# A nanobody interface on ribosomal protein eL20

The binder covers an exposed β-strand and two neighbouring helices on large ribosomal subunit protein eL20 from Methanomethylophilaceae. It is a 124-residue nanobody whose CDR2 pairs with the strand while CDR3 lies alongside. Nothing here is measured: the structures are computed, and each effect on binding is a judgement drawn from a prediction of the interface.

Target sequence: MKAFRITGTYANPRKRQDFSIEMSGIDEVAVREKALSTLGSKHKLKRREIEIESIVEVPRDQVQSHVVQYEIGE

Starting binder: QVQLQESGGGLVQAGDSLRLSCAASGRTDSDWSFGWFRQAPGKEREFVAGIVTLYALTHYADFVKGRFTISRDNVKNTVYLQMNSLKPEDTAVYYCAARRGTDIADEEGEFAYWGQGTQVTVSS

The two are predicted to dock like this:
Amino acid sequence: MKAFRITGTYANPRKRQDFSIEMSGIDEVAVREKALSTLGSKHKLKRREIEIESIVEVPRDQVQSHVVQYEIGE
Amino acid sequence: QVQLQESGGGLVQAGDSLRLSCAASGRTDSDWSFGWFRQAPGKEREFVAGIVTLYALTHYADFVKGRFTISRDNVKNTVYLQMNSLKPEDTAVYYCAARRGTDIADEEGEFAYWGQGTQVTVSS
Repeated sequence: MKAFRITGTYANPRKRQDFSIEMSGIDEVAVREKALSTLGSKHKLKRREIEIESIVEVPRDQVQSHVVQYEIGE
Repeated sequence: QVQLQESGGGLVQAGDSLRLSCAASGRTDSDWSFGWFRQAPGKEREFVAGIVTLYALTHYADFVKGRFTISRDNVKNTVYLQMNSLKPEDTAVYYCAARRGTDIADEEGEFAYWGQGTQVTVSS
């Protein structure tokens, strides 16, 4: 289980805003789908509103989210 | 329930960097969100950057253009705004704000808790 940082933009009614989110997963493909689902269920963004621009693995010591830290085994 | 205290403001020159801190007291676990807003004289308070604690989701107003970075120290329960490449138009009182919830929020009325603000002045 690895930590990733997903960066992109989302549509706010009249403007696009930059976002970054941490996500645990096995690889980039799994993390992309998990991030889209999480943005929808936890943050109420729809998939059509989201453009993912990069997905980068994050070293364990640079993870900020407690949930992600727990999921990757600290 | 939550009290917020900003610090780190000051007088700097254009091109300088400055880091603002917002110490949060009270319980701010994973379903809390924080934001930085700013208000220049004679203008409305405007959103700068936000962070949702759950997955460290960060988001920024368009004018930031990569110059500012919001972050949070889970241990210290402190939110930061790293401001780089400062411009005179960044001169404002900067406010830390907090809300409960994980929805993305970027409007003043969506935040329930506010600090008293810290002045940032950027001279040319």

Numbering is sequential along each chain and follows no antibody scheme. Each trial mutates the running best and is compared with it.

## CDR2 and the target strand

In trial 1, the Ala56Trp variant is predicted to gain affinity for the target. Alanine touches only target Glu22, whereas tryptophan also reaches Gln64. The broad ring plausibly covers more surface, although hydrogen bonds from binder Leu54 and Asn74 disappear. This variant becomes the running best.

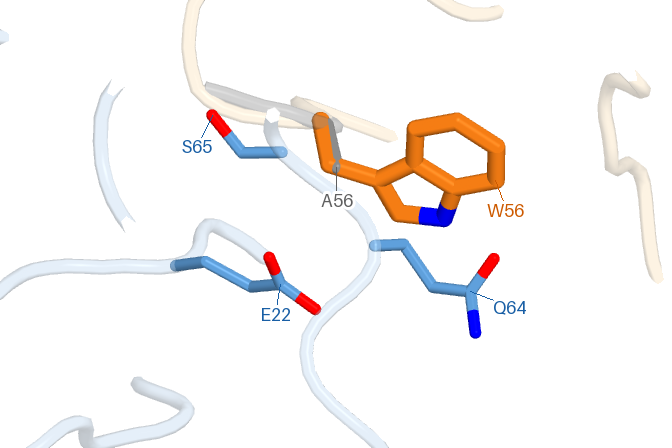
Ala56Trp beside target Glu22, Gln64 and Ser65, with the old side chain gray, the new one orange and target residues blue. These views use one predicted model apiece and draw its polar contacts as dashes; a bond that most other predictions lack is treated as absent in the text.

Following Thr58Gln in trial 2, the complex shows improved predicted binding. Both residues make the same backbone hydrogen bond with target Ser20, so the contacts do not explain the gain. Gln58 joins Trp56 in the running best.

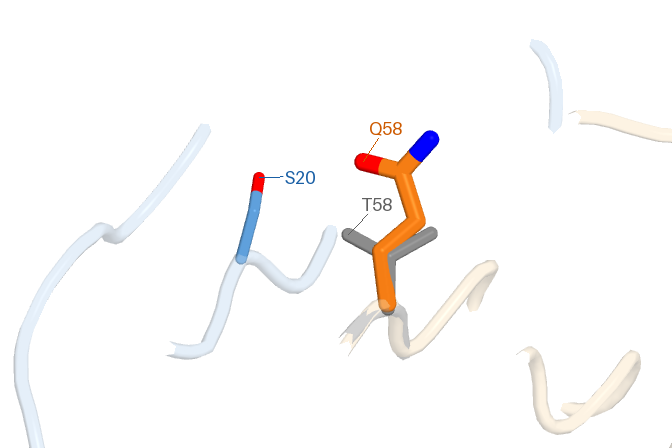
Thr58Gln beside target Ser20.

Trial 3, Trp56Val, is a probable impairment. Valine still meets target Glu22, Gln64 and Ser65, but presumably covers them less fully than an aromatic ring. Trp56 stays.

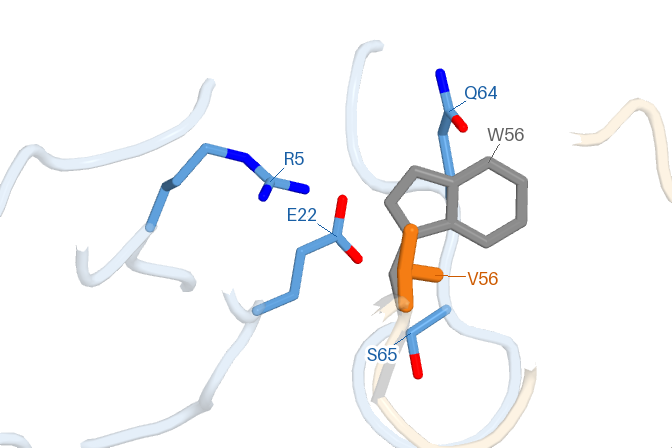
Trp56Val with target Arg5, Glu22, Gln64 and Ser65.

In trial 4, the Leu57Ile variant's engagement with the target likely fades sharply. Leucine nestles among target Phe19, Ile21, Leu39 and His43, while isoleucine retains only Ile21. Both are hydrophobic, so the site appears to select for shape, with branching next to the backbone fitting poorly. Leu57 stays.

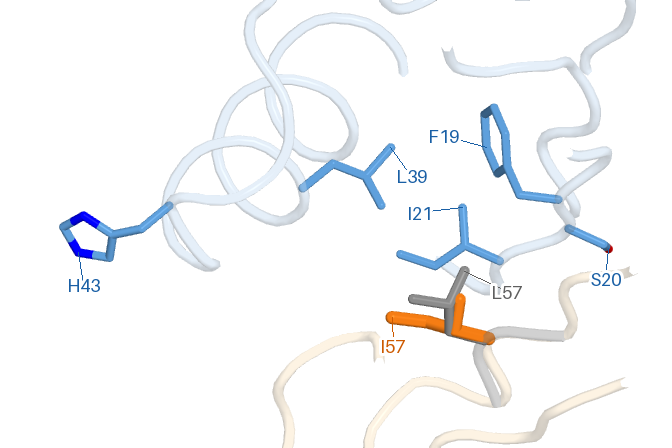
Leu57Ile among target Phe19, Ile21, Leu39 and His43.

Given Gln58Tyr in trial 5, the model expects greatly diminished binding. Tyrosine keeps the backbone bond and adds packing against target Arg5 and Ser20, but binder Leu57 loses target Phe19 and Leu39. The ring may gain its contacts by unseating its neighbour. Gln58 is retained.

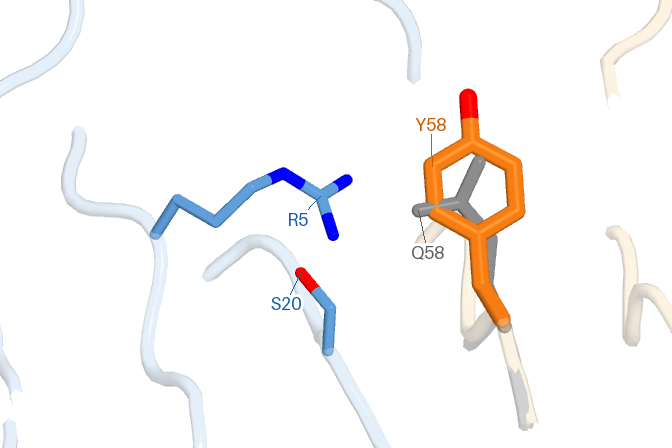
Gln58Tyr near target Arg5 and Ser20.

In trial 6, the Leu57Gln/His59Tyr variant is predicted to lose much of its affinity. The model cannot place it reliably, so the new contacts are unknown. The pair replaces a hydrophobic anchor with an amide and enlarges a residue that bonds to target Tyr10 and rests on Phe19. Either could be responsible, and neither is kept.

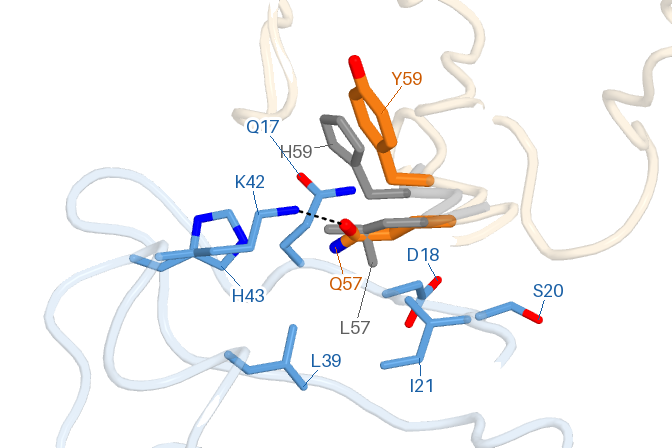
Leu57Gln/His59Tyr with target Gln17, Asp18, Ile21, Leu39 and His43.

Following Tyr55Arg in trial 7, the complex shows severely impaired predicted binding. Tyrosine lies against target Ile21, Met23, Thr38, Val67 and Val68, and arginine keeps only the first two. It forms a salt bridge with target Glu71 but approaches the like charge of Lys34, apparently a poor exchange for mostly nonpolar packing. Tyr55 stays.

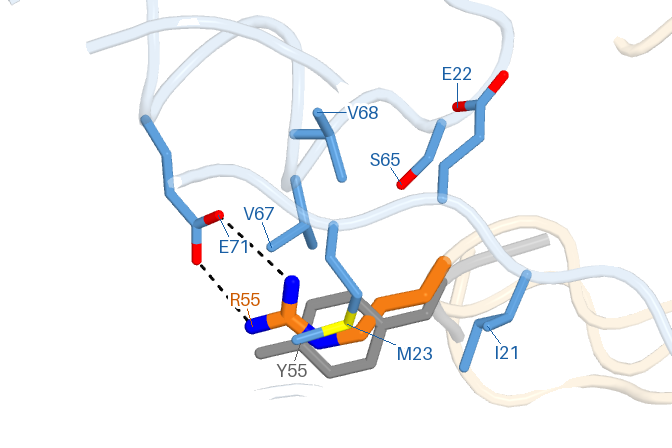
Tyr55Arg among target Ile21, Met23, Val67, Val68 and Glu71.

Trial 8, Leu54Ile/Tyr55Glu, is a probable impairment. Binder position 54 trades target Lys42 and His43 for Val67 and a backbone bond to Ser65. Glutamate bonds to target His43 but keeps only Ile21 of the tyrosine's packing partners. Losing the ring is a plausible cause, though the two effects cannot be separated. Both mutations are dropped.

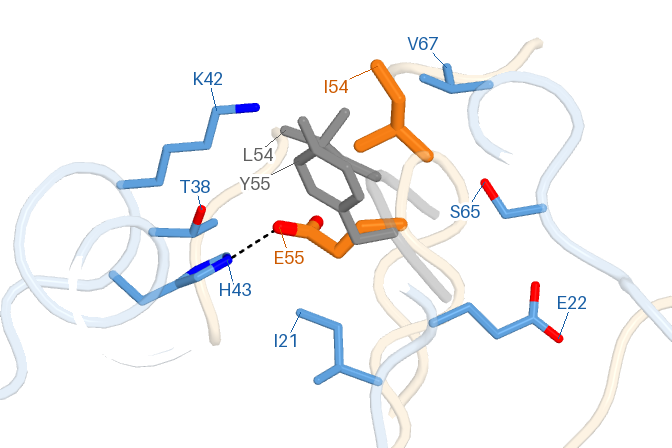
Leu54Ile/Tyr55Glu with target Ile21, Lys42, His43, Ser65 and Val67.

## CDR3 and the adjoining surface

In trial 9, the Leu57Gly/Ile104Lys variant's engagement likely fades drastically. No dependable arrangement of the complex emerges. Glycine removes the leucine side chain altogether, while lysine puts a charge where isoleucine meets target Tyr10 and Leu45. Their separate costs are unknown, and the running best stands.

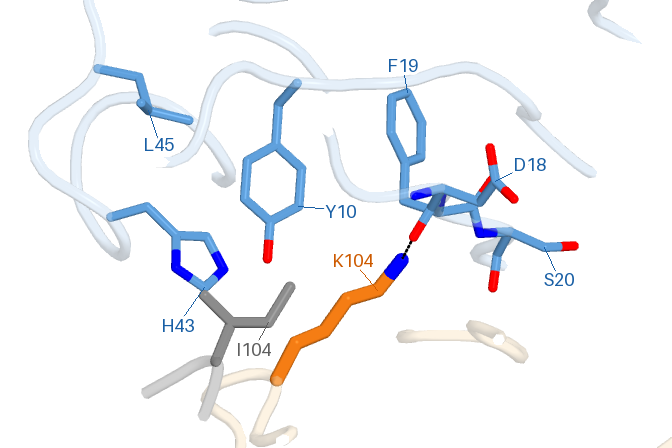
Ile104Lys near target Tyr10, His43 and Leu45.

Given Asp106Tyr in trial 10, the model expects much weaker binding. Aspartate hydrogen-bonds to target Asn12 and Gln17; tyrosine keeps the Asn12 bond and leans on Lys15 and Gln17. Binder Thr102 and Asp103 also lose contacts, suggesting that a bulky, uncharged ring disturbs the loop at this polar patch. Asp106 stays.

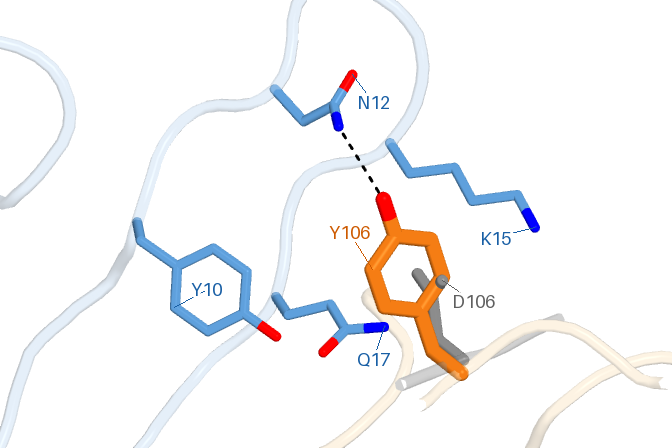
Asp106Tyr with target Tyr10, Asn12, Lys15 and Gln17.

In trial 11, the Asp106Glu variant is predicted to keep roughly the affinity of the running best. The longer acid still bonds to target Asn12 and exchanges Gln17 for Tyr10. Negative charge near target Lys15 may matter more than exact reach. With no clear gain, Asp106 remains.

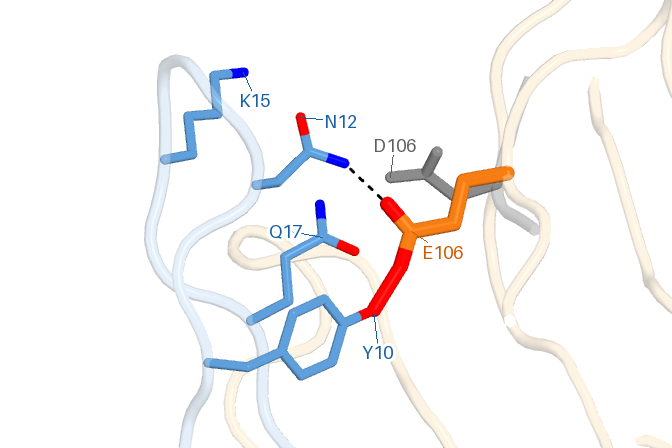
Asp106Glu with target Tyr10, Asn12, Lys15 and Gln17.

## The core of CDR2 and its neighbours

Following Tyr55Val in trial 12, the complex shows greatly impaired predicted binding. Of the tyrosine's packing partners, valine reaches only target Ile21, and the backbone bond with Glu22 is lost. Hydrophobicity alone seems insufficient without the size to span strand and helices. Tyr55 is retained.

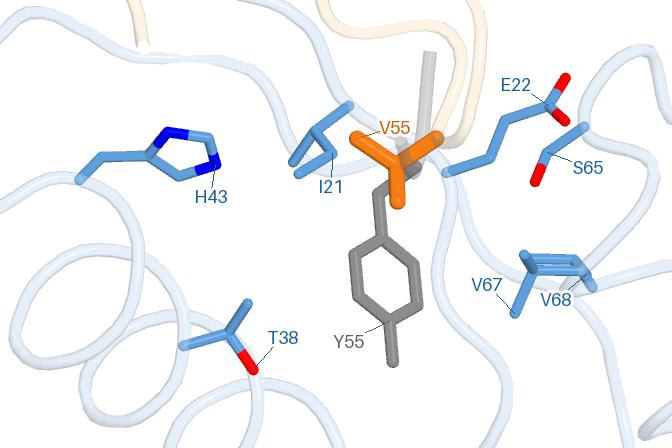
Tyr55Val among target Ile21, Glu22, Thr38, Val67 and Val68.

Trial 13, Gln58Asn, is a probable major impairment. The backbone bond with target Ser20 persists, and the contacts offer no explanation for why an amide one carbon shorter fares so poorly. Gln58 stays.

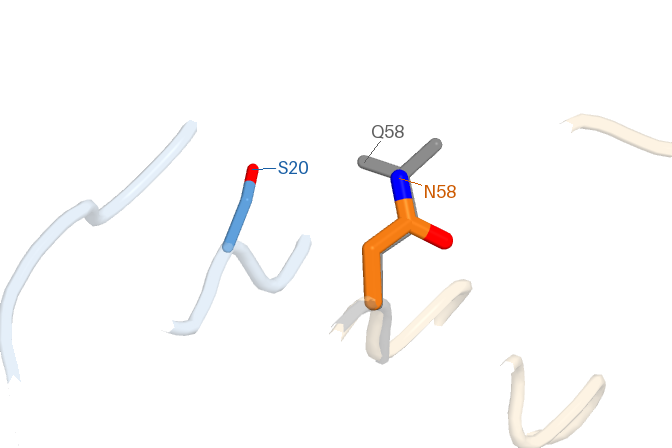
Gln58Asn beside target Ser20.

In trial 14, the Leu57Ile/Asp106Ser variant's engagement likely fades sharply. Isoleucine again touches only target Ile21, while serine keeps the Gln17 bond but gives up Asn12 and the negative charge. Leu57Ile alone is already very costly, so little can be concluded about serine. Neither is adopted.

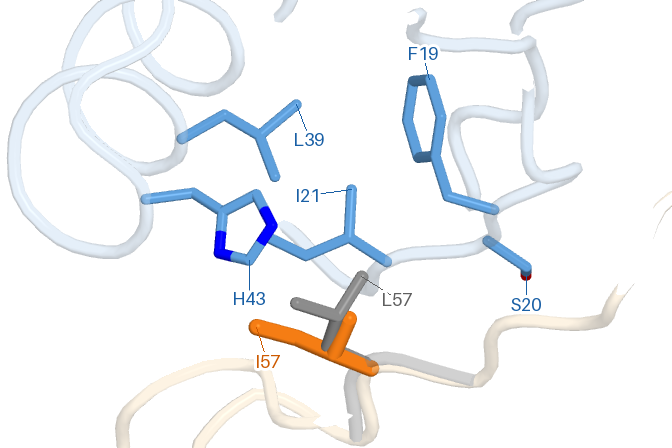
Leu57Ile with target Phe19, Ile21, Leu39 and His43.

Given Trp56Ser in trial 15, the model expects diminished binding. Serine gains hydrogen bonds to target Arg5 and still touches Glu22, but leaves Gln64 and Ser65. As with alanine and valine, a small side chain seems to cover too little. Trp56 stays.

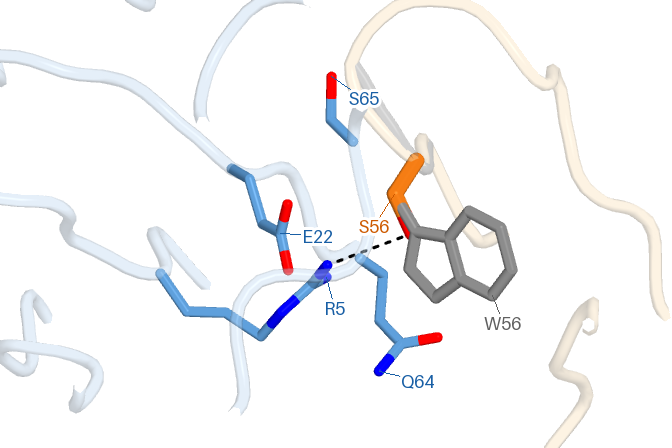
Trp56Ser with target Arg5, Glu22, Gln64 and Ser65.

## CDR2 and CDR3 on either side of the strand

In trial 16, the Trp56Tyr/Ile104Arg variant is predicted to gain affinity. Tyrosine preserves the aromatic contact with target Glu22, Gln64 and Ser65. Arginine retains isoleucine's packing on target Tyr10 and Leu45, adds packing on His43, and hydrogen-bonds to Asn12 and the His43 backbone. Its long stem and polar tip plausibly suit this mixed surface, but neither mutation is tested alone. Both enter the running best.

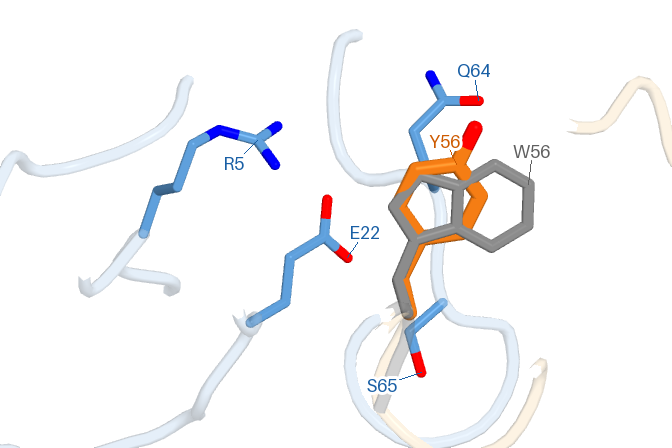
Trp56Tyr with target Arg5, Glu22, Gln64 and Ser65.

Following Leu54Ile/Arg104Gly in trial 17, the complex shows severely impaired predicted binding. Isoleucine keeps target Val67 but loses Lys42. Glycine bonds to target Asn12 and His43 through its backbone, yet has no side chain to cover Tyr10, His43 and Leu45. Both losses may contribute, and the pair is discarded.

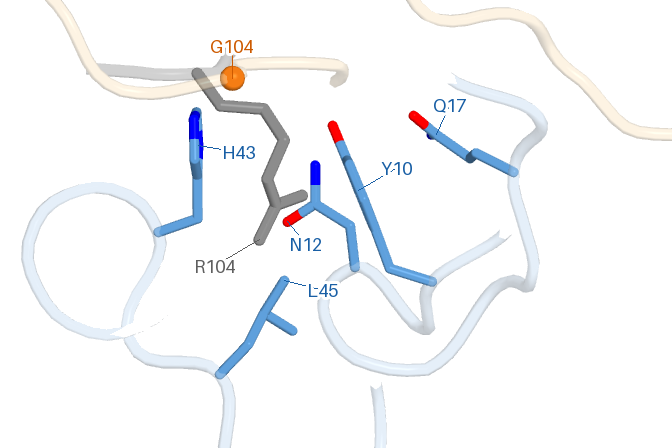
Arg104Gly with target Tyr10, Asn12, His43 and Leu45.

## The assembled interface

The best design overall comes from trial 16 and carries Ala56Tyr/Thr58Gln/Ile104Arg relative to the start. Its interface is modelled with confidence, and its predicted binding is far better than that of the starting nanobody.

Final binder: QVQLQESGGGLVQAGDSLRLSCAASGRTDSDWSFGWFRQAPGKEREFVAGIVTLYYLQHYADFVKGRFTISRDNVKNTVYLQMNSLKPEDTAVYYCAARRGTDRADEEGEFAYWGQGTQVTVSS

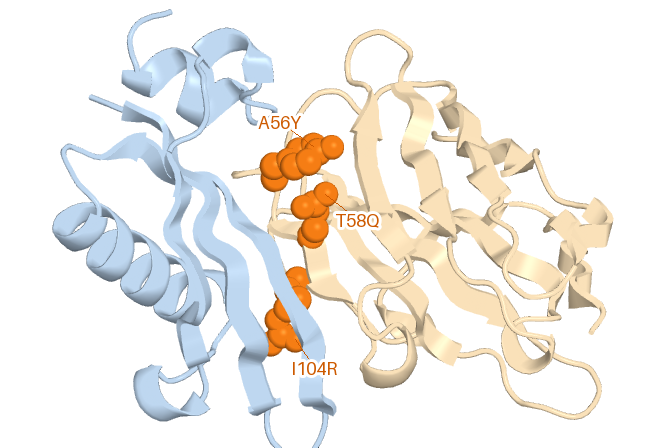
The whole final complex, with the target pale blue, the binder pale orange and side chains that differ from the start as orange spheres.

The predictions favor a binder that pairs its backbone with the target strand, through binder Tyr55, Gln58 and Tyr60 opposite target Glu22, Ser20 and Asp18. Along this stretch, binder position 55 suits a large aromatic residue spanning target Ile21, Met23, Thr38, Val67 and Val68. Position 56 suits another aromatic ring over target Glu22, Gln64 and Ser65, and position 57 suits leucine against target Phe19, Ile21 and His43. Glutamine is preferred at position 58, for reasons the contacts leave largely open.

In CDR3, the predictions favor an acid at position 106, near target Lys15 and Gln17. Arginine at 104, over target Tyr10, His43 and Leu45, and leucine at 54 belong to the best design, though the evidence for each comes only from paired mutations.

The changes to avoid are small or charged residues at binder position 55, small ones at 56, isoleucine at 57, asparagine or tyrosine at 58, and tyrosine at 106. On this target, an added hydrogen bond or salt bridge is not predicted to make up for lost aromatic packing in CDR2.